Student: The target is a bacterial STAS/SEC14 domain-containing protein: MDVEIDLESAIALVDVGEASSTTEIINAIEALLAHPDYVDGMDSIFDYSRCDFSKLSAENLKSVAHFLVPHLPRLAKRINLVVGRDLEYGLARMYGVYAEDIAPRERHIFRDIGSAREWFLSNKQA

The starting binder is this nanobody: QVQLVESGGGLVQPGRSLRLSCAASGYTISGKLMAWYRQAPGKQRELVASIFLDDMYEYADSVKGRFTISRDNGKNTVYLQMNSLKPEDTAVYYCNVDGDDYWGQGTQVTVSS

The predicted pose of the binder on its target:
Amino acid sequence: MDVEIDLESAIALVDVGEASSTTEIINAIEALLAHPDYVDGMDSIFDYSRCDFSKLSAENLKSVAHFLVPHLPRLAKRINLVVGRDLEYGLARMYGVYAEDIAPRERHIFRDIGSAREWFLSNKQA
Amino acid sequence: QVQLVESGGGLVQPGRSLRLSCAASGYTISGKLMAWYRQAPGKQRELVASIFLDDMYEYADSVKGRFTISRDNGKNTVYLQMNSLKPEDTAVYYCNVDGDDYWGQGTQVTVSS
């Protein structure tokens, strides 16, 4: 798991690595918030492309959304998720459904980091 | 080529039921997020229901408790059971593979006395 912040573009990139659990997802979020170059509300990319979330349940997804609630003032209003497989795509989509009422944010799902980054560069924050 | 073919629409009286089917060919729906959308004349297309992994569901508030999405991966088919139909349910209903931008041609549902 690694956090890289591009100060010029003001984009945070979180490489979650080969994670498989909600604990590892939460650890990645905490690592972002603890990063010395992180600016509250910074556009963020979470790279889940090497993750295997096949054991996560709907309740696990809801628990992540509830974890976000006290952190929402600091978290990105726009988050781009990168997924590698159709399984993680579906989980990310269903997470968005569950999170809309709990911890609403603008979420987009991509299959590669380049597309996720290009989306932010084409849709810069005002 | 990928085809999604909806069927089961029709004209029914309020309070009655219909069951929509979406048969996929050239594409395997197992492991995919499948959805039903609807569009009434002069309105934007809206999500009705979605299903992932047989046990993760989404329903529009207007259909909760009345509509049920299901799938049969062996028949490569998605279903929408529509009970207690209301005139407000009148629309063209579309089957969709979320994330892959595959859409069916739609099936008309008309609820009228």

Tutor: Every structure and outcome here is a prediction, obtained by evaluating modelled interfaces rather than by measuring binding.

Student: Numbering each chain sequentially, what does E58F in the nanobody's CDR2 do?

Tutor: It ranks higher than the start and becomes the working design. E58 forms a salt bridge with the target's R93 and rests against its V97. F58 gives up the bridge, keeps V97 and reaches the target's Y98. Elsewhere, binder L47 meets V97, S50 meets M94, and Y57 makes a backbone hydrogen bond to Y98. This helical patch seems to reward nonpolar coverage more than that charge pair.

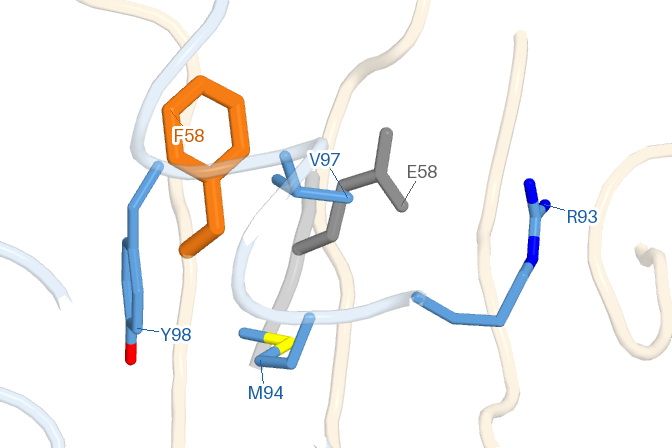
E58F is shown near target R93, M94, V97 and Y98, with the old side chain gray, the new one orange and the target's residues blue. Dashes in these pictures mark polar contacts in a single prediction; some don't hold up in repeat predictions, and the text doesn't count them.

Student: What about L33F+S50Y, in CDR1 and CDR2?

Tutor: That design ranks far lower, so neither swap is kept. F33 retains the leucine's contacts with target R93 and M94 and adds G90, while Y50 trades the serine's M94 contact for V97. Binder L47 comes away from V97, and M56 from the target's A58. Enlarging both side chains may crowd the interface, but this design alone cannot tell us which is responsible.

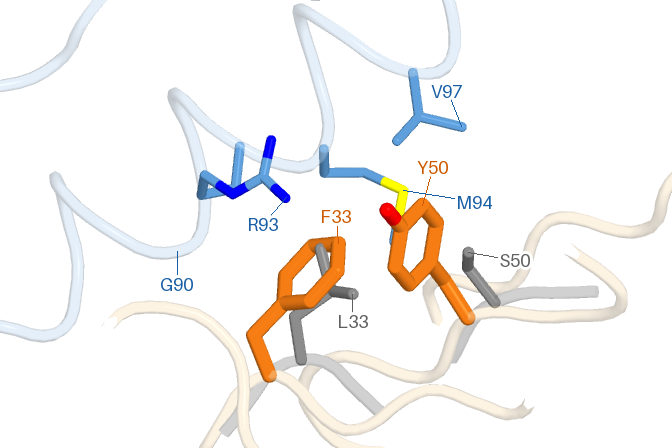
L33F+S50Y is shown with target G90, R93, M94 and V97.

Student: And S50G?

Tutor: It ranks lower than the working design. The serine lies against the target's M94, whereas glycine has no side chain and makes no consistent contact. Binder L47 also loses the target's V97, and F58 loses Y98. A small side chain here probably fills a space and helps seat its neighbours.

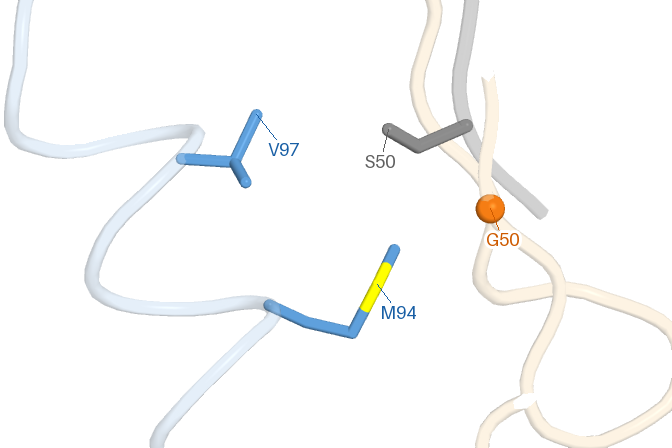
S50G is shown beside target M94 and V97.

Student: How does F52Y+F58L fare, with both swaps in CDR2?

Tutor: Far lower is where it ranks, and no reliable binding arrangement emerges. In the working design, F52 nestles among target L87, G90, L91 and M94, while F58 covers V97 and Y98. A tyrosine hydroxyl could be hard to accommodate in such an oily site, and leucine offers less surface than phenylalanine, but the two effects cannot be separated here.

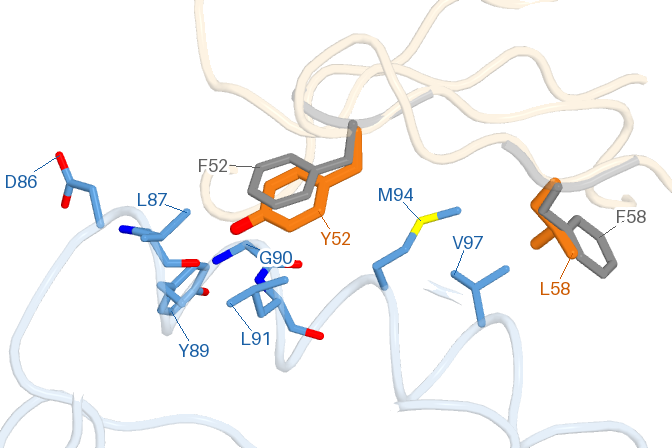
F52Y+F58L is laid onto the earlier design's pose, with target D86, L87, Y89, G90, L91, M94 and V97.

Student: What happens with F58N?

Tutor: This ranks far lower too, and the binder's placement becomes uncertain. The ring that covers target V97 and Y98 gives way to a short polar amide. Asparagine presumably has too little reach and nonpolar surface to take over that job.

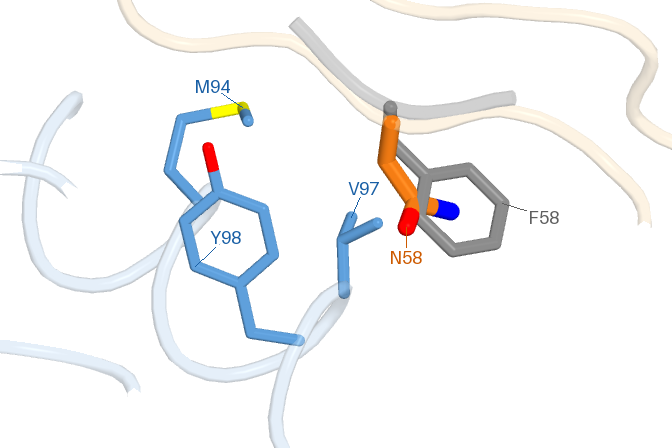
F58N is shown near target M94, V97 and Y98.

Student: What of L53V+D98A, in CDR2 and CDR3?

Tutor: The pair ranks lower and is not kept. L53 leans on the target's L87, a contact the shorter valine does not sustain. D98 only grazes the target's R93, and A98 grazes R93 and Y89. The lost L87 contact is the most visible change, though removing the aspartate's charge could matter as well.

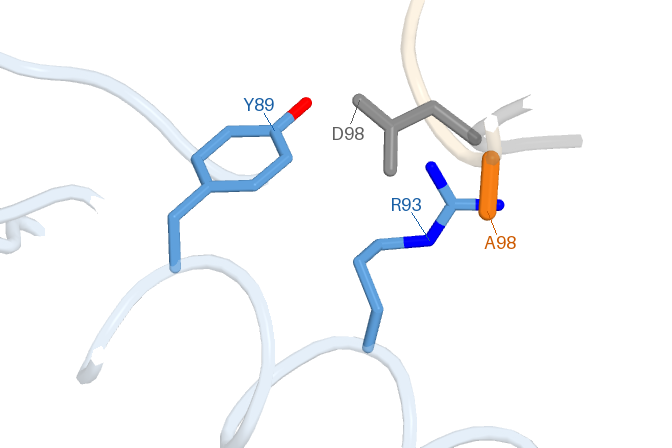
D98A is shown with target Y89 and R93.

Student: Suppose the swap is L33R.

Tutor: The design then ranks far lower, with no dependable model of the complex. L33 sits against the target's R93 and M94. An arginine there would bring a positive charge next to R93 and replace a nonpolar partner for M94, and either could explain the drop.

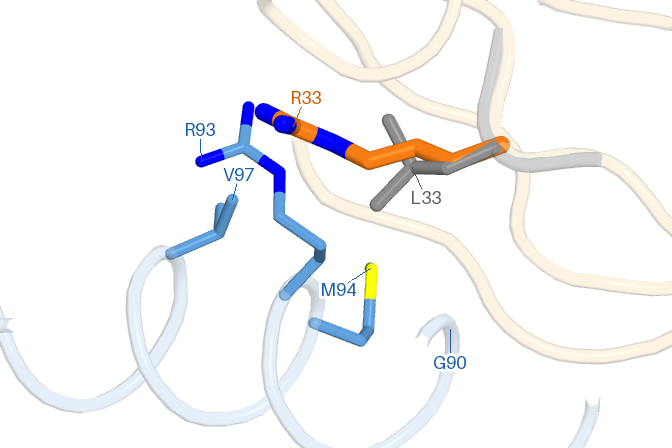
L33R is laid onto the earlier design's pose, with target G90, R93, M94 and V97.

Student: How about L53V alone?

Tutor: By itself it ranks far lower, and the binder finds no convincing position. Valine is shorter than leucine and branches nearer the backbone, so it may fall short of the target's L87. The same swap costs less when paired with D98A, which the contacts do not explain.

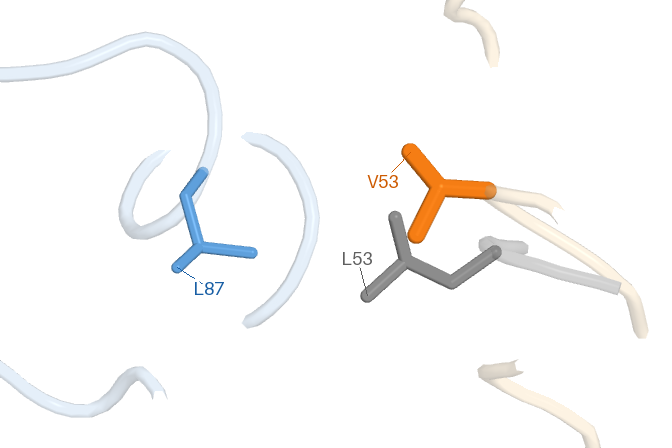
L53V is shown next to target L87.

Student: Where does F52W land?

Tutor: It ranks far lower, again without a trustworthy placement. F52 lies over the target's G90, whose lack of a side chain leaves room for a ring between L87, L91 and M94. Tryptophan may be too large for that hollow. Together with the design containing F52Y, this suggests a close fit around phenylalanine.

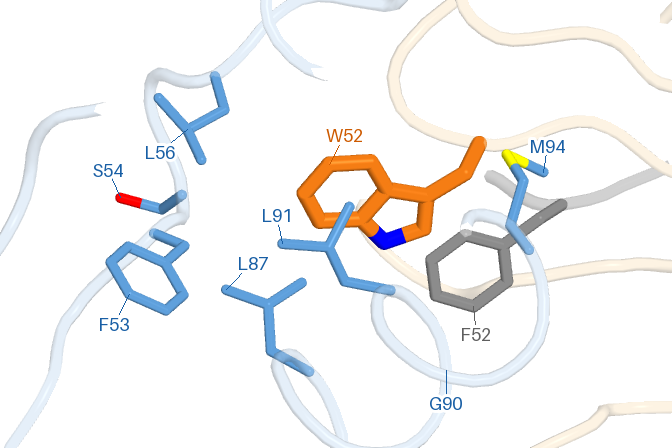
F52W is shown with target F53, S54, L56, L87, G90, L91 and M94.

Student: And F58I?

Tutor: Isoleucine ranks far lower than phenylalanine here. The modelled complex is too uncertain to say what replaces the contacts with target V97 and Y98. Being hydrophobic is evidently not enough, and a side chain that branches right beside the backbone may have the wrong shape.

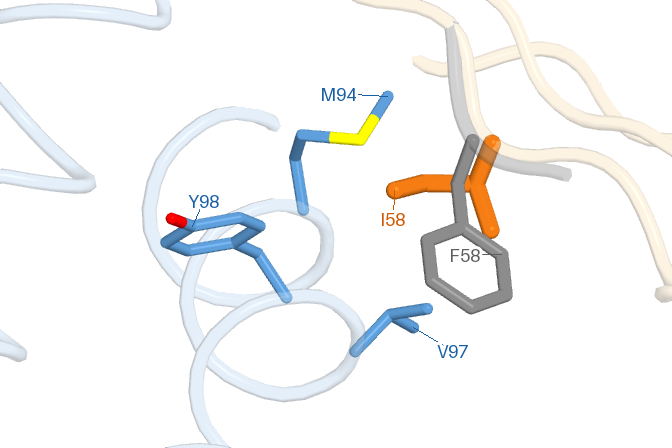
F58I is shown near target M94, V97 and Y98.

Student: What does D98T do in CDR3?

Tutor: It ranks lower. D98 just brushes the target's R93, and T98 has no lasting contact with the target. So faint a contact hardly accounts for the result, but a negative charge near an arginine can help without close packing. The design containing D98A also removes that charge and also ranks lower.

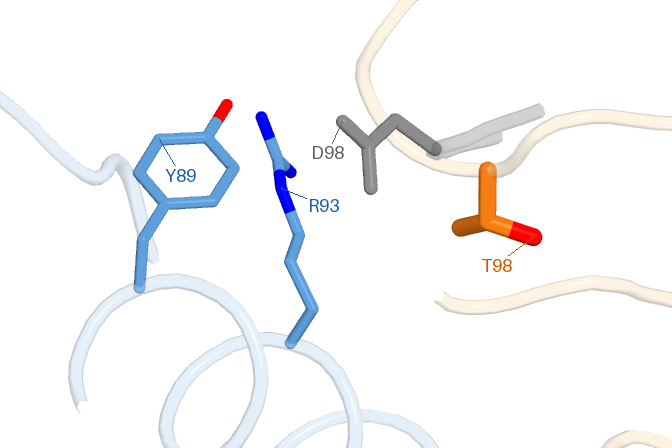
D98T is shown with target Y89 and R93.

Student: What about L33F on its own?

Tutor: This one ranks higher, and the working design now carries L33F+E58F. The ring keeps the leucine's contacts with target R93 and M94 and extends to V97. Binder N96 gains a hydrogen bond to R93, although S50 loses its packing against M94. A broader nonpolar face appears to suit this stretch of helix. It also points to S50Y, alone or by clashing with F33, as the trouble in the earlier pair.

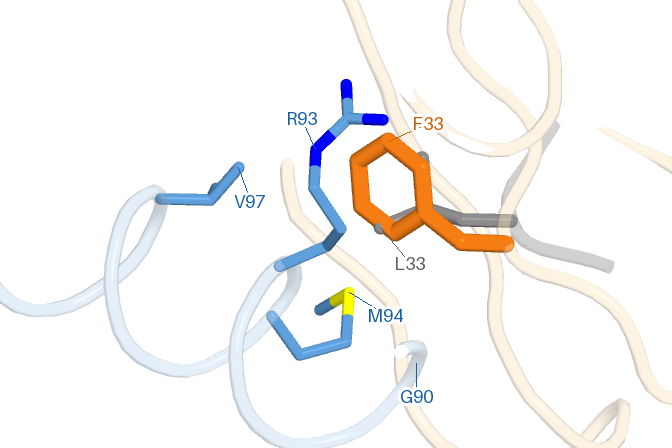
L33F is shown with target G90, R93, M94 and V97.

Student: How does K32H, next door in CDR1, compare?

Tutor: It ranks about the same, so K32 stays. Histidine rests against the target's D86 just as lysine does, while binder N96 loses its hydrogen bond to R93. Since histidine is mostly uncharged at neutral pH, a full positive charge does not seem essential here.

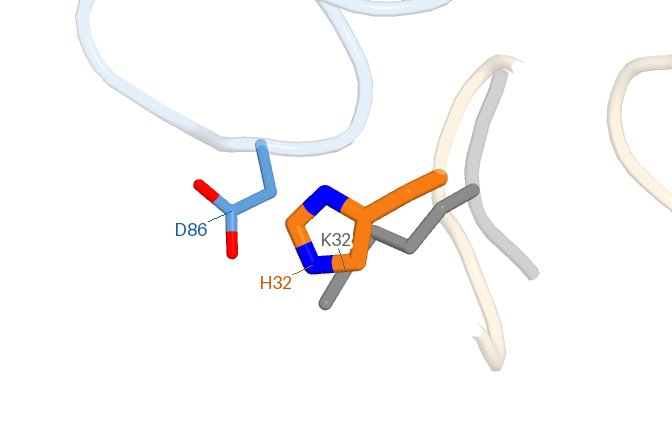
K32H is shown beside target D86.

Student: What comes of S50A+M56F in CDR2?

Tutor: The design ranks higher, and both swaps join the working design. S50 by now only skims target M94 and V97, and A50 skims M94. F56 touches the same target residues as the methionine: S57, A58, L61, L91 and M94. A rigid ring may fill that largely nonpolar site better, and alanine drops a hydroxyl from oily surroundings. The contacts change too little to explain the gain, and neither swap can be credited separately.

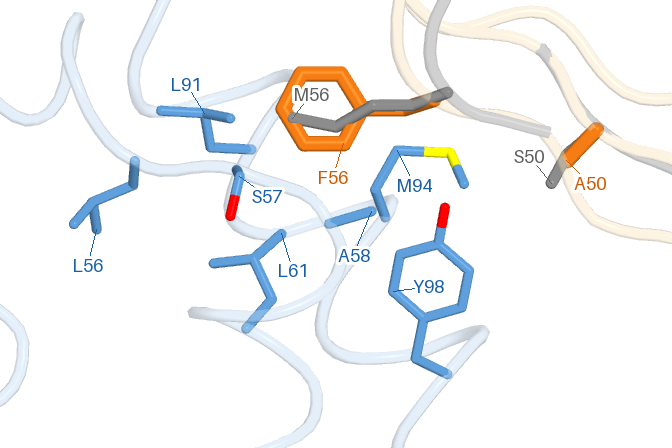
S50A+M56F is shown with target L56, S57, A58, L61, L91, M94 and Y98.

Student: And F58L+G99S, in CDR2 and CDR3?

Tutor: Together they rank higher, and both are carried forward. L58 keeps the phenylalanine's contacts with target V97 and Y98. G99 only grazes the target's Y89 and R93, whereas S99 makes a backbone hydrogen bond to R93. Binder D98 gains such a bond too, and A50 settles against the target's V97 as L47 leaves it.

The improvement may come from the new bonds to R93, though neither swap is isolated. Leucine can serve at position 58 in this setting, which casts more suspicion on F52Y in the earlier F52Y+F58L design.

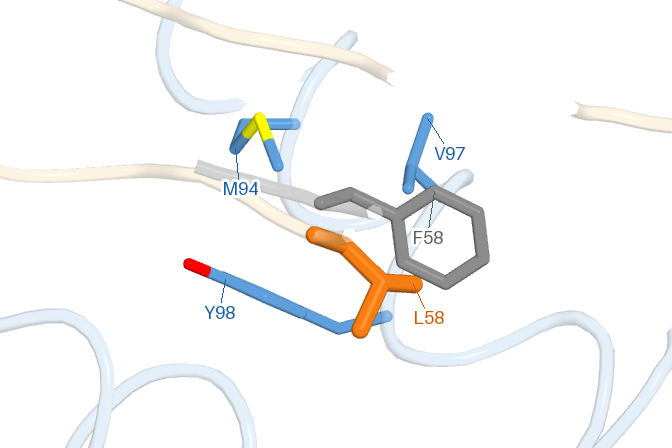
F58L is shown near target M94, V97 and Y98.

Student: What is the effect of N96G in CDR3?

Tutor: It ranks lower. Glycine cannot replace the asparagine's hydrogen bond to the target's R93 and has no stable contact of its own. Binder S99 loses its bond to R93 as well, and A50 slips off target M94 and V97. The binder's own V97 picks up a backbone bond to R93, and L47 returns to the target's V97, but these apparently do not compensate. N96 may help organize the loop around the arginine.

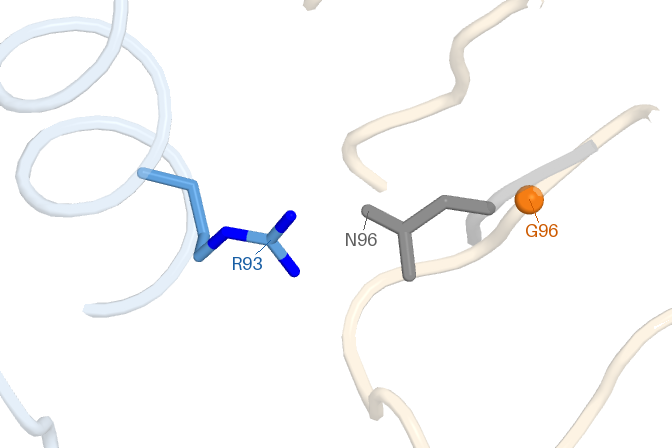
N96G is shown next to target R93.

Student: What about D98E?

Tutor: Its rank is essentially unchanged, so D98 remains. E98 keeps the backbone hydrogen bond to the target's R93, and its longer side chain lies against Y89 and forms a salt bridge with R111. It also comes close to the target's negatively charged D86, and binder S99 loses its bond to R93. The gains and costs plausibly cancel.

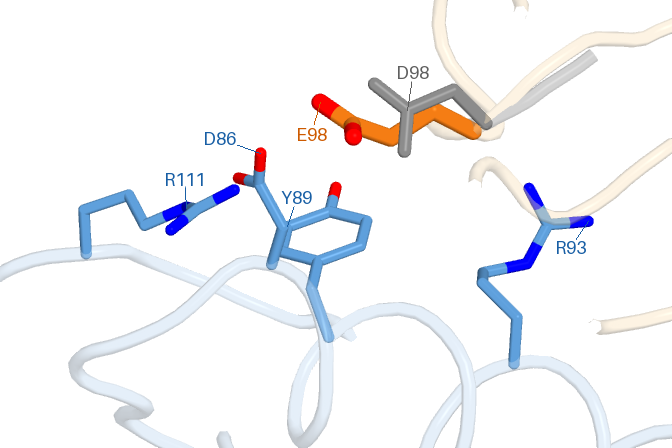
D98E is shown with target D86, Y89, R93 and R111.

Student: And S99I?

Tutor: That ranks lower and is not kept. The serine's backbone hydrogen bond to the target's R93 disappears, leaving I99 in only glancing contact with it. Isoleucine has the same backbone groups, so its branched bulk probably shifts the loop out of bonding position.

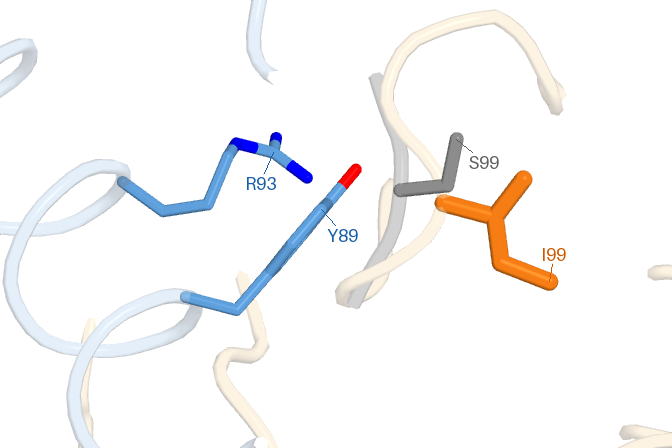
S99I is shown with target Y89 and R93.

Student: Which design is best overall?

Tutor: The working design, which differs from the start by L33F+S50A+M56F+E58L+G99S. It ranks far higher than the start and has a confidently predicted interface.

Its sequence is: QVQLVESGGGLVQPGRSLRLSCAASGYTISGKFMAWYRQAPGKQRELVAAIFLDDFYLYADSVKGRFTISRDNGKNTVYLQMNSLKPEDTAVYYCNVDSDDYWGQGTQVTVSS

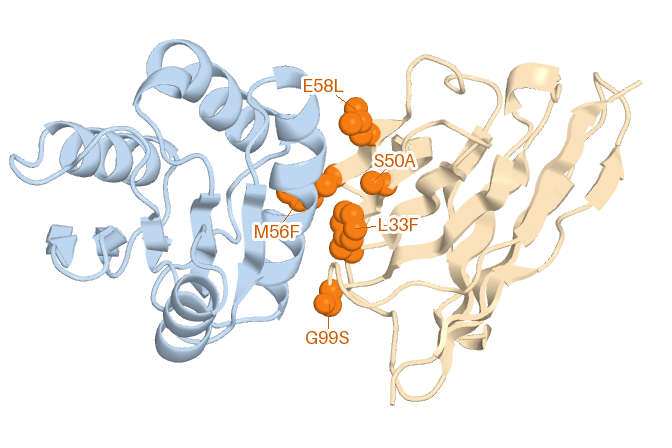
The whole final complex is shown with the target pale blue, the binder pale orange and the side chains that differ from the start as orange spheres.

Student: So what does this target want from a binder?

Tutor: The predictions favor nonpolar side chains of the right shape along the target's helix from L87 to Y98. Binder F52 sits among L87, G90, L91 and M94, and F33 spans R93, M94 and V97. F56 extends the coverage to S57, A58 and L61. Position 58 takes phenylalanine or, in the final setting, leucine against V97 and Y98, beside a backbone hydrogen bond from binder Y57. Position 50 suits a small side chain such as alanine, and leucine is preferred to valine at 53.

They also favor polar partners around the target's R93, with binder N96 donating or accepting a hydrogen bond and D98 and S99 making backbone bonds. Either acidic residue serves at 98, and either lysine or histidine at 32, facing the target's D86.

The predictions disfavor arginine at 33, glycine at 50 or 96, tryptophan at 52, asparagine or isoleucine at 58, threonine at 98 and isoleucine at 99. Tyrosine at 50 or 52 also looks best avoided, although each appears only alongside another swap.